The starting design is an 86-residue minibinder that lays three β-strands across the helices of its target, a YCII-related domain-containing protein from Saccharomonospora piscinae. All structures and binding effects here are computed, and experiments might show something different.

Target sequence: MLIMRGISELVEALSTQQRDDIVAGHGRFTEAMKRTGEFVSTHALADTDDSTVVSVSDGDTAVRRGPFHPSEVSMGGYYIVDCADRDRAHAVAAMIPDARLDGVGIEVRPIVYSDAAN

Starting binder sequence: RRRRLLRRSPRPGPFVARSGDVAYVAPALALDSVYEDEDGNETTLTLYDPAADLVKVDDPDELDAVVDAAREYAEENRDEILAAFQ

Predicted starting complex, target first:
Amino acid sequence: MLIMRGISELVEALSTQQRDDIVAGHGRFTEAMKRTGEFVSTHALADTDDSTVVSVSDGDTAVRRGPFHPSEVSMGGYYIVDCADRDRAHAVAAMIPDARLDGVGIEVRPIVYSDAAN
Amino acid sequence: RRRRLLRRSPRPGPFVARSGDVAYVAPALALDSVYEDEDGNETTLTLYDPAADLVKVDDPDELDAVVDAAREYAEENRDEILAAFQ
């Protein structure tokens, strides 16, 4: 799992043209991963303000607005890729356009279990 | 905030990624996009789009030769790689 994480203020400061260049770079990255057979899926996420947290205590459901832990660092989206090993996953993550943005990094998290509806 | 695009300049810029004792190399062009803010300050965003799959390099003594070959390939295939940015 390759997670695009960035400092919200720096991500919000990106121009429309910079965003378009990044989106085009994601398209090329996805095509490259499909060509190698490593691509599984990708998901872009809504803004942190659209998050809610659901918890249950003593049978009572509570819903609160916001991310689980407020942070200056957001999560913009992620890729699921099937790489042969961790070293390759790191190199593949470095190909993601976001990895070159100031205040942005790719969190590489191994998946230990998966199940999909389709 | 609005940043105006001033120019884009493709150049040979082989992609290199290191992890532990290994490196991965691909032929690529670096696309340097230069933007200007409201105060006239310039910023650059550099993007890489590898033309070929990543080549694993296990031997650090071979890395420079592999990088040089990737640069040369990127120069020889410039038009094909540049088309991938469009």

The binder's Phe15, Ala17, Pro50 and Leu54 cover a nonpolar patch formed by target Ala91, Ala94 and Met95. Beside it, binder Ser19, Val22 and Tyr24 gather around target Asp87. Two salt bridges join binder Arg8 to target Asp21 and binder Asp49 to target Arg28. Each variant is made from, and compared with, the best design so far, called the incumbent.

What happens to affinity when R8L+F15H+V22W+L47Y is introduced into the binder?

Predicted affinity falls sharply. In the incumbent, Arg8 pairs with target Asp21, Phe15 covers target Ala94 and Met95, Val22 meets target Asp87, and Leu47 lies against target Asp21 and Pro97. The variant cannot be placed reliably, so lost charge pairing, added polarity and crowding are only possible causes.

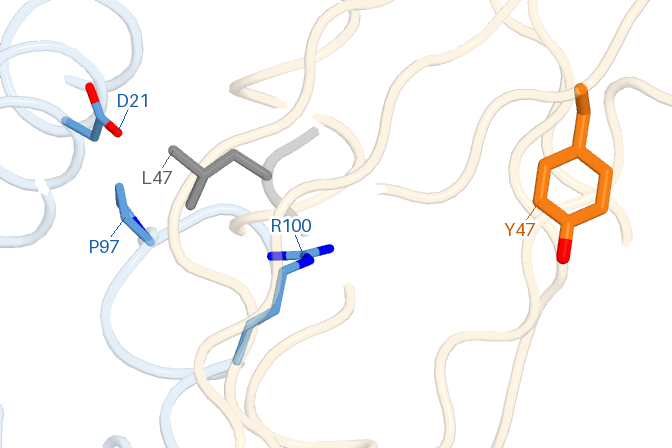
L47Y is overlaid on the incumbent near target Asp21, Pro97 and Arg100, with the old side chain gray, the new one orange and target residues blue. In every panel, a dashed line is a polar contact in that particular model; the discussion ignores those that don't recur across predictions.

Does F15L+Y48G raise binding?

It doesn't; it greatly lowers predicted binding, and no dependable complex emerges. Leucine offers less surface than binder Phe15 to target Ala94 and Met95, while glycine removes the side chain that rests on target Arg100. Glycine may also loosen the binder's third strand.

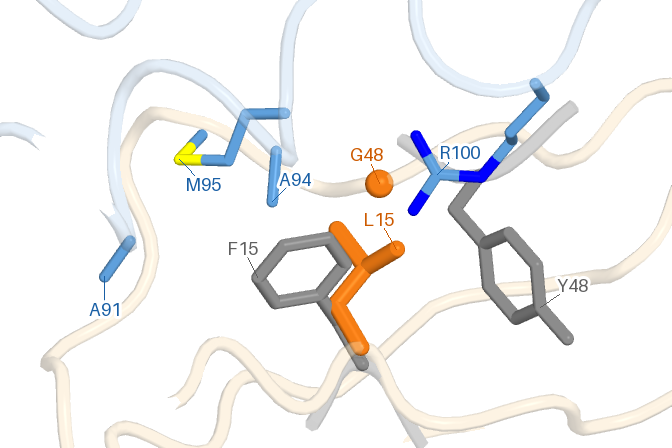
F15L+Y48G is overlaid on the incumbent beside target Ala91, Ala94, Met95 and Arg100.

What does S19Y+G20R+Y24D+P50I mean for binding?

Decline, and the predicted drop is large. Binder Ser19 hydrogen-bonds to target Asp87 and His90, Gly20 grazes that aspartate, Tyr24 lies over target Asp87, Arg88 and Ala91, and Pro50 meets target Met95. The new contacts are uncertain, but tyrosine may be too large for the serine's site, and binder Asp24 could repel target Asp87.

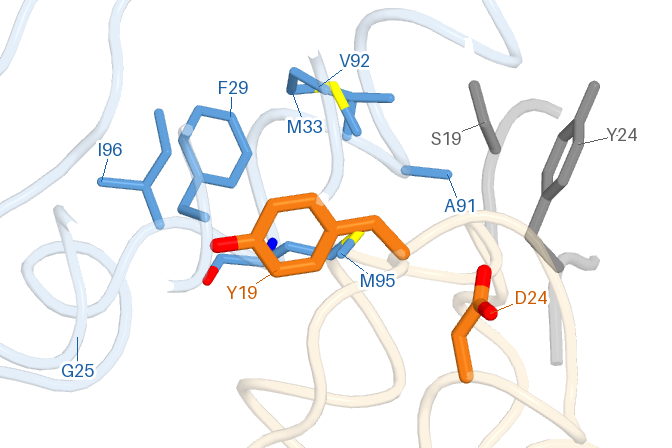
S19Y and Y24D are superimposed on the incumbent, with target Phe29, Ala91, Val92 and Met95 among the residues drawn.

Is F15V+D49F+F85R a stronger binder than the incumbent, or a weaker one?

A weaker one, by prediction, with no settled position on the target. Binder Asp49 and Phe85 both contact target Arg28, so removing the acid and adding an arginine plausibly trades attraction for repulsion. Valine also has less reach than binder Phe15 toward the nonpolar patch.

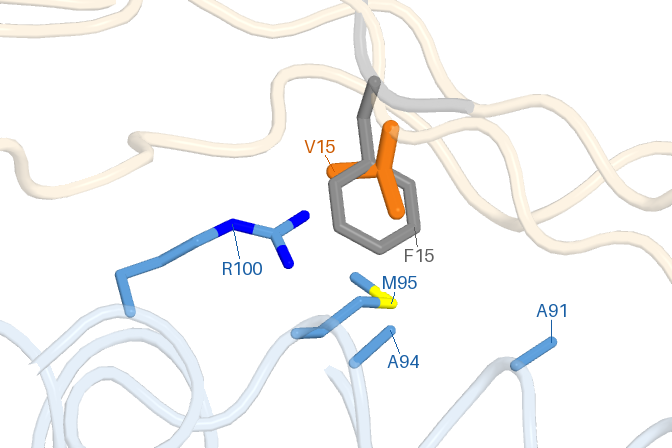
F15V is shown with target Ala91, Ala94, Met95 and Arg100.

Does the binder hold the target better with R1L+L47Y+A84V?

No, it is predicted to bind worse, and its placement is unclear. Binder Arg1 and Ala84 only brush target Ala13 and Arg28, respectively, whereas Leu47 sits against target Asp21 and Pro97. A poorly fitting tyrosine is therefore a reasonable suspect, though its effect is not isolated.

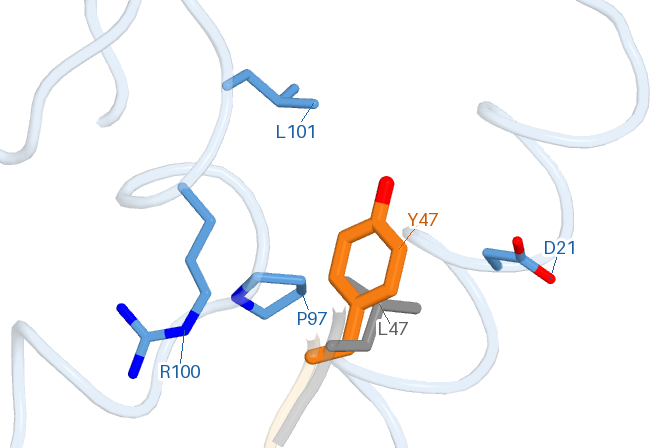
L47Y is shown with target Asp21, Pro97, Arg100 and Leu101.

How does affinity respond to F15A+S19N+A84Q?

Computed affinity falls steeply, leaving no trustworthy arrangement to inspect. Alanine removes the binder's ring from target Ala94 and Met95. Asparagine can form hydrogen bonds, but may be too long to reproduce those from binder Ser19 to target Asp87 and His90. Binder Ala84 has little contact to lose.

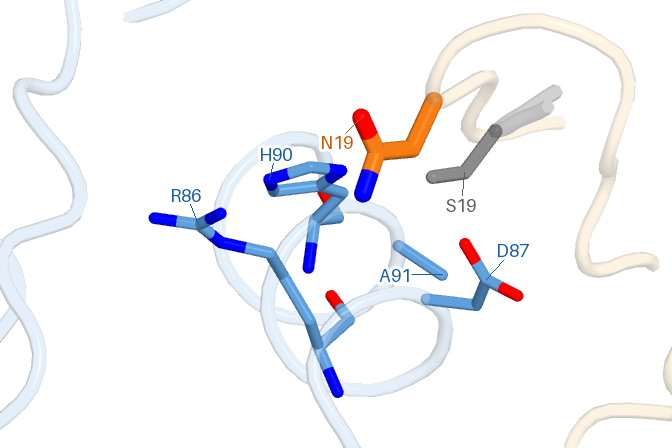
S19N is overlaid on the incumbent beside target Arg86, Asp87, His90 and Ala91.

Does R8I+A17G+Y35F+L47F strengthen binding?

It doesn't; predicted binding is far weaker. Target Asp21 takes a salt bridge from binder Arg8 and a hydrogen bond from binder Tyr35, and neither replacement side chain can supply these. Phenylalanine at binder position 47 adds bulk beside the same acid, and glycine removes the methyl facing target Ala91. Leaving the acid without partners could be costly, although the new geometry is unresolved.

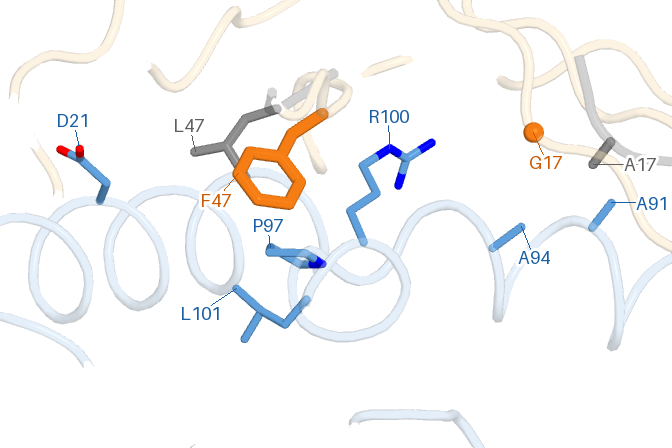
L47F and A17G are superimposed on the incumbent near target Asp21, Ala91, Ala94 and Pro97.

Which word sums up the effect of A17G+S19K on binding?

Decline, a steep one in the prediction. Both substitutions lie in the binder's first strand, where Ala17 touches target Ala91 and Ser19 bonds to target Asp87 and His90. Lysine might seem a good partner for the aspartate, yet no convincing complex forms, suggesting that close fit matters more here than charge.

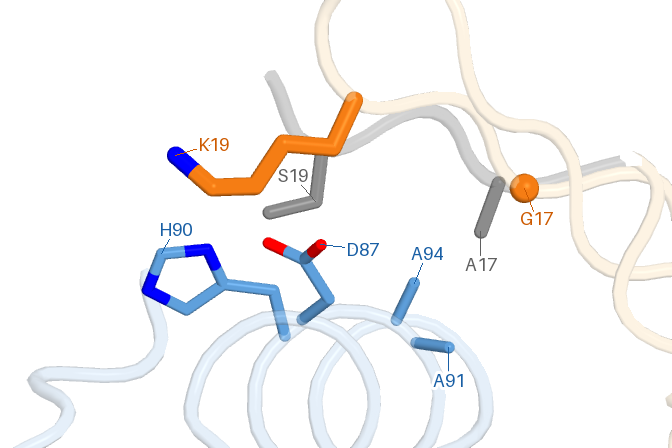
A17G+S19K is shown with target Asp87, His90, Ala91 and Ala94.

Does L31I+Y48I make a stronger binder than the incumbent, or a weaker one?

A stronger one, as modelled, and it becomes the incumbent. Binder Ile48 rests on target Arg100 as the tyrosine does, and position 31 has no consistent target contact before or after. The contacts do not explain the gain, though β-branched isoleucine favors strands and may steady the sheet.

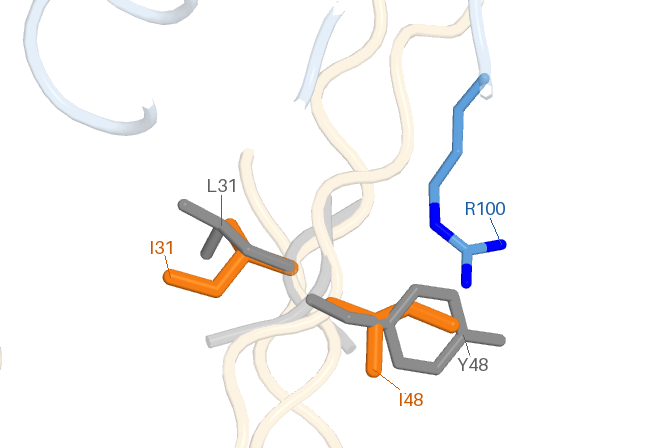
L31I+Y48I is shown with target Arg100.

Is the target bound better with Y35T+L54V+F85M?

Yes, far better by prediction, and all three substitutions are carried forward. Binder Tyr35 lies against target Gln17 and Gln18 and hydrogen-bonds to target Asp21, whereas threonine only skims target Ser15 and Gln18. Binder Val54 keeps contact with target Met95 but gives up Ala91. In the binder's helix, Met85 stays against target Arg28 and adds a backbone hydrogen bond to it.

Elsewhere, binder Arg3 gains a backbone-to-backbone hydrogen bond with target Ala13, and binder Arg2 settles against target Arg19 despite their like charges. Binder Tyr24 loses touch with target Asp87, as does Pro50 with target Met95. The binder may be seating itself differently, with no single substitution clearly responsible.

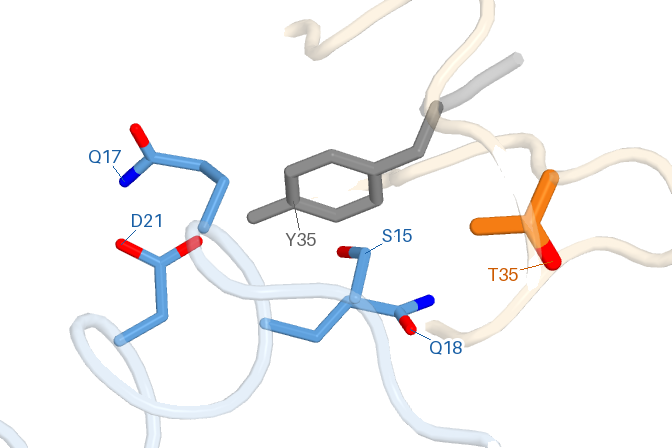
Y35T is shown with target Ser15, Gln17, Gln18 and Asp21.

What happens to affinity with V22N+I31V+S33A+I48Y?

It is predicted to fall sharply, and the new contacts cannot be trusted. Alanine removes the hydroxyl of binder Ser33, which hydrogen-bonds to target Gln18, while asparagine replaces a strand-favoring valine against target Asp87. Either could hurt. The variant also shortens binder Ile31, now grazing target Asp21, and restores tyrosine opposite target Arg100, possibly undoing the earlier gain.

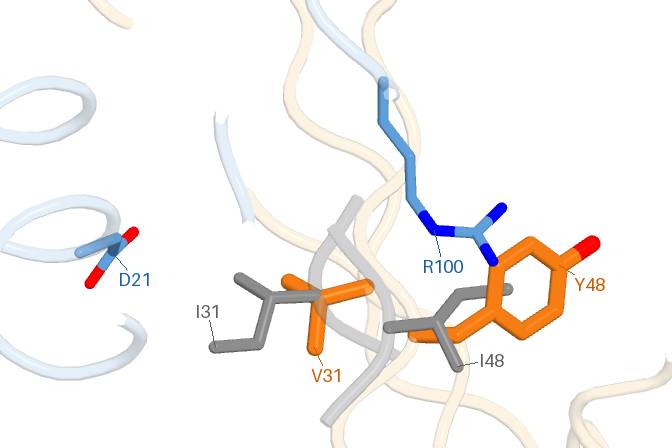
I48Y and I31V are overlaid on the incumbent near target Asp21 and Arg100.

Does Y24F+D53N raise binding?

It doesn't; computed binding drops a long way, with no reliable fit. Binder Tyr24, against target Arg88 and Ala91, loses its hydroxyl, and loop residue Asp53 loses the charge behind its salt bridge to target Arg35. Both shapes are nearly preserved, which suggests that at least one of these polar features matters.

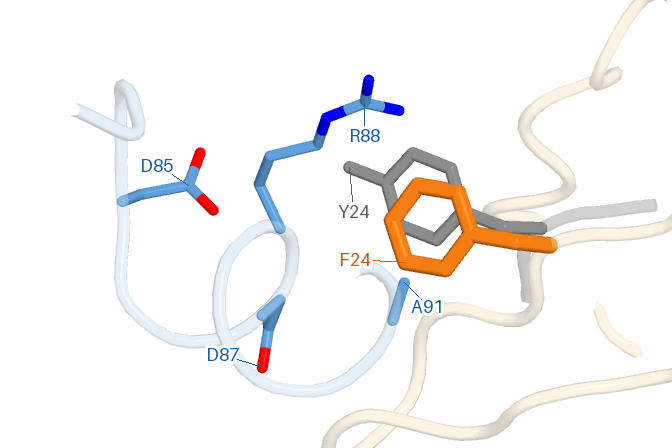
Y24F is superimposed on the incumbent beside target Asp85, Asp87, Arg88 and Ala91.

What is the binding consequence of R1E+I31L+L47M+D49Q?

Decline, predicted to be severe. Glutamine cannot keep the salt bridge from binder Asp49 to target Arg28, and flexible methionine may fit less neatly than Leu47 against target Asp21 and Ile22. Binder Arg1 and Ile31 make only glancing contacts. With the variant's placement uncertain, the cause stays open.

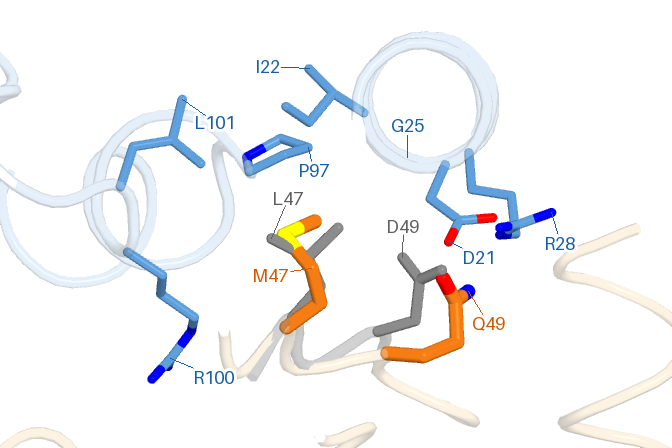
L47M and D49Q are overlaid on the incumbent near target Asp21, Ile22, Arg28 and Pro97.

Is R1Y+S19A+I48V stronger or weaker than the incumbent?

It is expected to be a much weaker binder, and it finds no clear seat. Alanine is small like binder Ser19 but has no hydroxyl for target Asp87 and His90, hinting that smallness alone is insufficient. Trimming binder Ile48 against target Arg100, or replacing Arg1 near target Ala13, may also contribute.

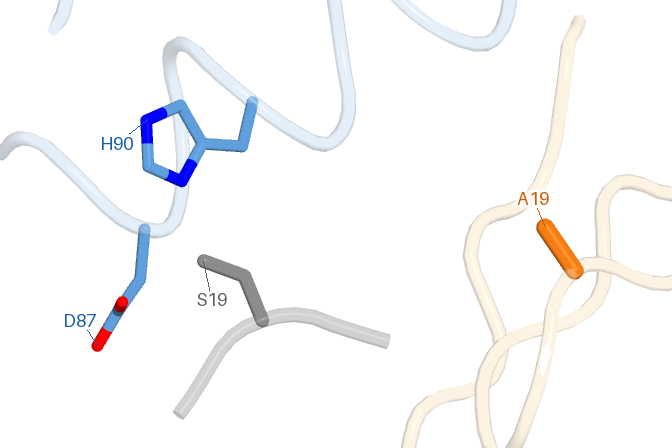
S19A is superimposed on the incumbent beside target Asp87 and His90.

Does the design bind better with F15W+A17Q?

No, far worse in the prediction. Binder Phe15 and Ala17 lie against the target helix bearing Ala91, Ala94 and Met95. Target alanines allow a close approach, so larger side chains could push the sheet away, though no dependable structure confirms this.

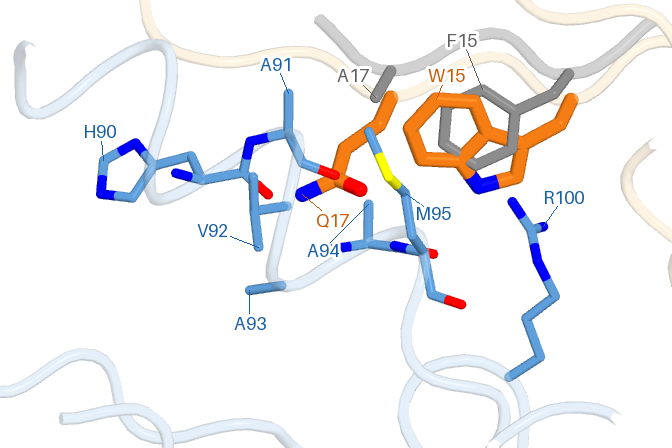
F15W+A17Q is overlaid on the incumbent near target His90, Ala91, Ala94 and Met95.

What does R3A+P10I+V54L+L82A do to affinity?

Predicted affinity rises, making this the incumbent. Restored binder Leu54 reaches target Ala91 as well as Met95, and binder Pro50 regains that methionine. Binder Ala3 loses the arginine's packing against target Ala13 but keeps the backbone hydrogen bond, while positions 10 and 82 make no lasting contact in either form. Fuller coverage of the nonpolar patch may help, although valine at 54 also belongs to an improved variant.

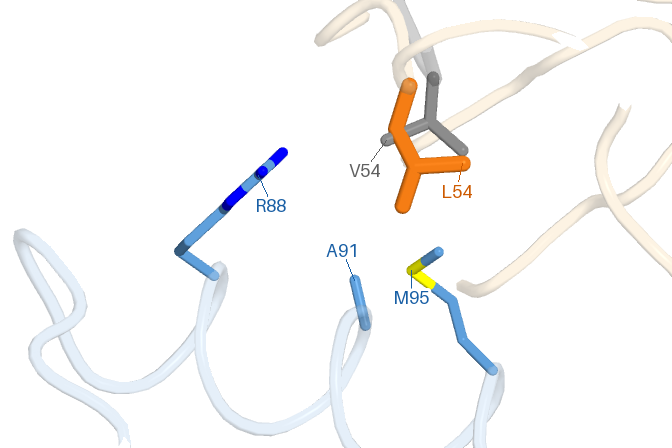
V54L is shown with target Arg88, Ala91 and Met95.

Does T35Q+P50I increase binding?

It doesn't; modelled binding is much lower. Binder Gln35 replaces threonine's light touch with a hydrogen bond to target Gln18, but binder Ser33 loses its own bond to that residue. Binder Ile50 still meets target Met95, and Leu47 gains target Pro97. These contacts hardly explain so large a drop; perhaps proline's rigidity helps shape the third strand.

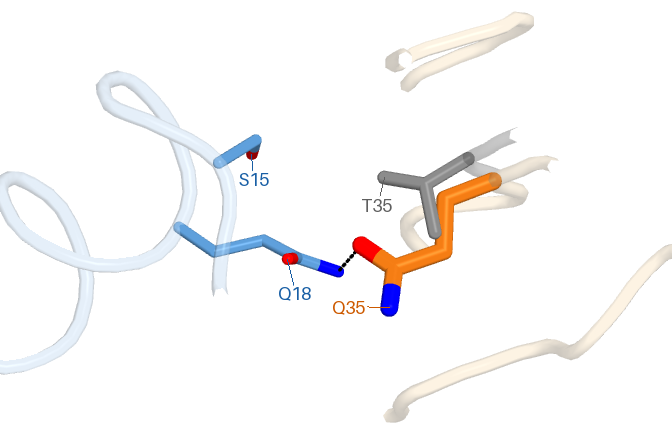
T35Q is shown with target Ser15 and Gln18.

Which design comes out best overall?

It is the one carrying R3A+P10I+L31I+Y35T+Y48I+L82A+F85M, with position 54 back at leucine. It is predicted to bind far better than the start, and its interface is modelled with confidence.

Final binder sequence: RRARLLRRSIRPGPFVARSGDVAYVAPALAIDSVTEDEDGNETTLTLIDPAADLVKVDDPDELDAVVDAAREYAEENRDEIAAAMQ

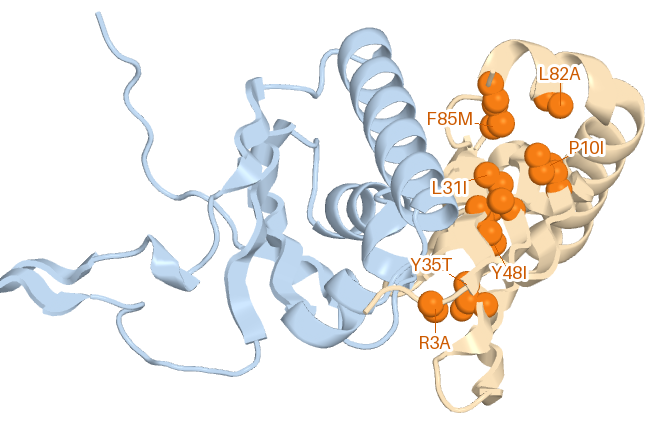
The final complex is shown with the target pale blue, the binder pale orange and side chains that differ from the start as orange spheres.

What does this target want from a binder?

Because the substitutions always come in groups, preferences at single positions are inferences. The predictions favor close nonpolar coverage of target Ala91, Ala94 and Met95 by binder Phe15, Ala17, Pro50 and Leu54. Around that patch, they favor small hydroxyl side chains, with binder Ser19 facing target Asp87 and His90 and binder Ser33 facing target Gln18, along with binder Tyr24 against target Arg88. They also favor complementary charges: binder Arg8, Asp49 and Asp53 opposite target Asp21, Arg28 and Arg35, respectively.

Elsewhere on the binder, the preferred set is aliphatic Ile31, Leu47 and Ile48, a compact threonine at 35, and methionine at 85 beside target Arg28. The predictions argue against resizing binder Phe15 or Ala17, replacing Ser19 or Pro50, putting an aromatic ring at 47, or removing the charges that form the salt bridges.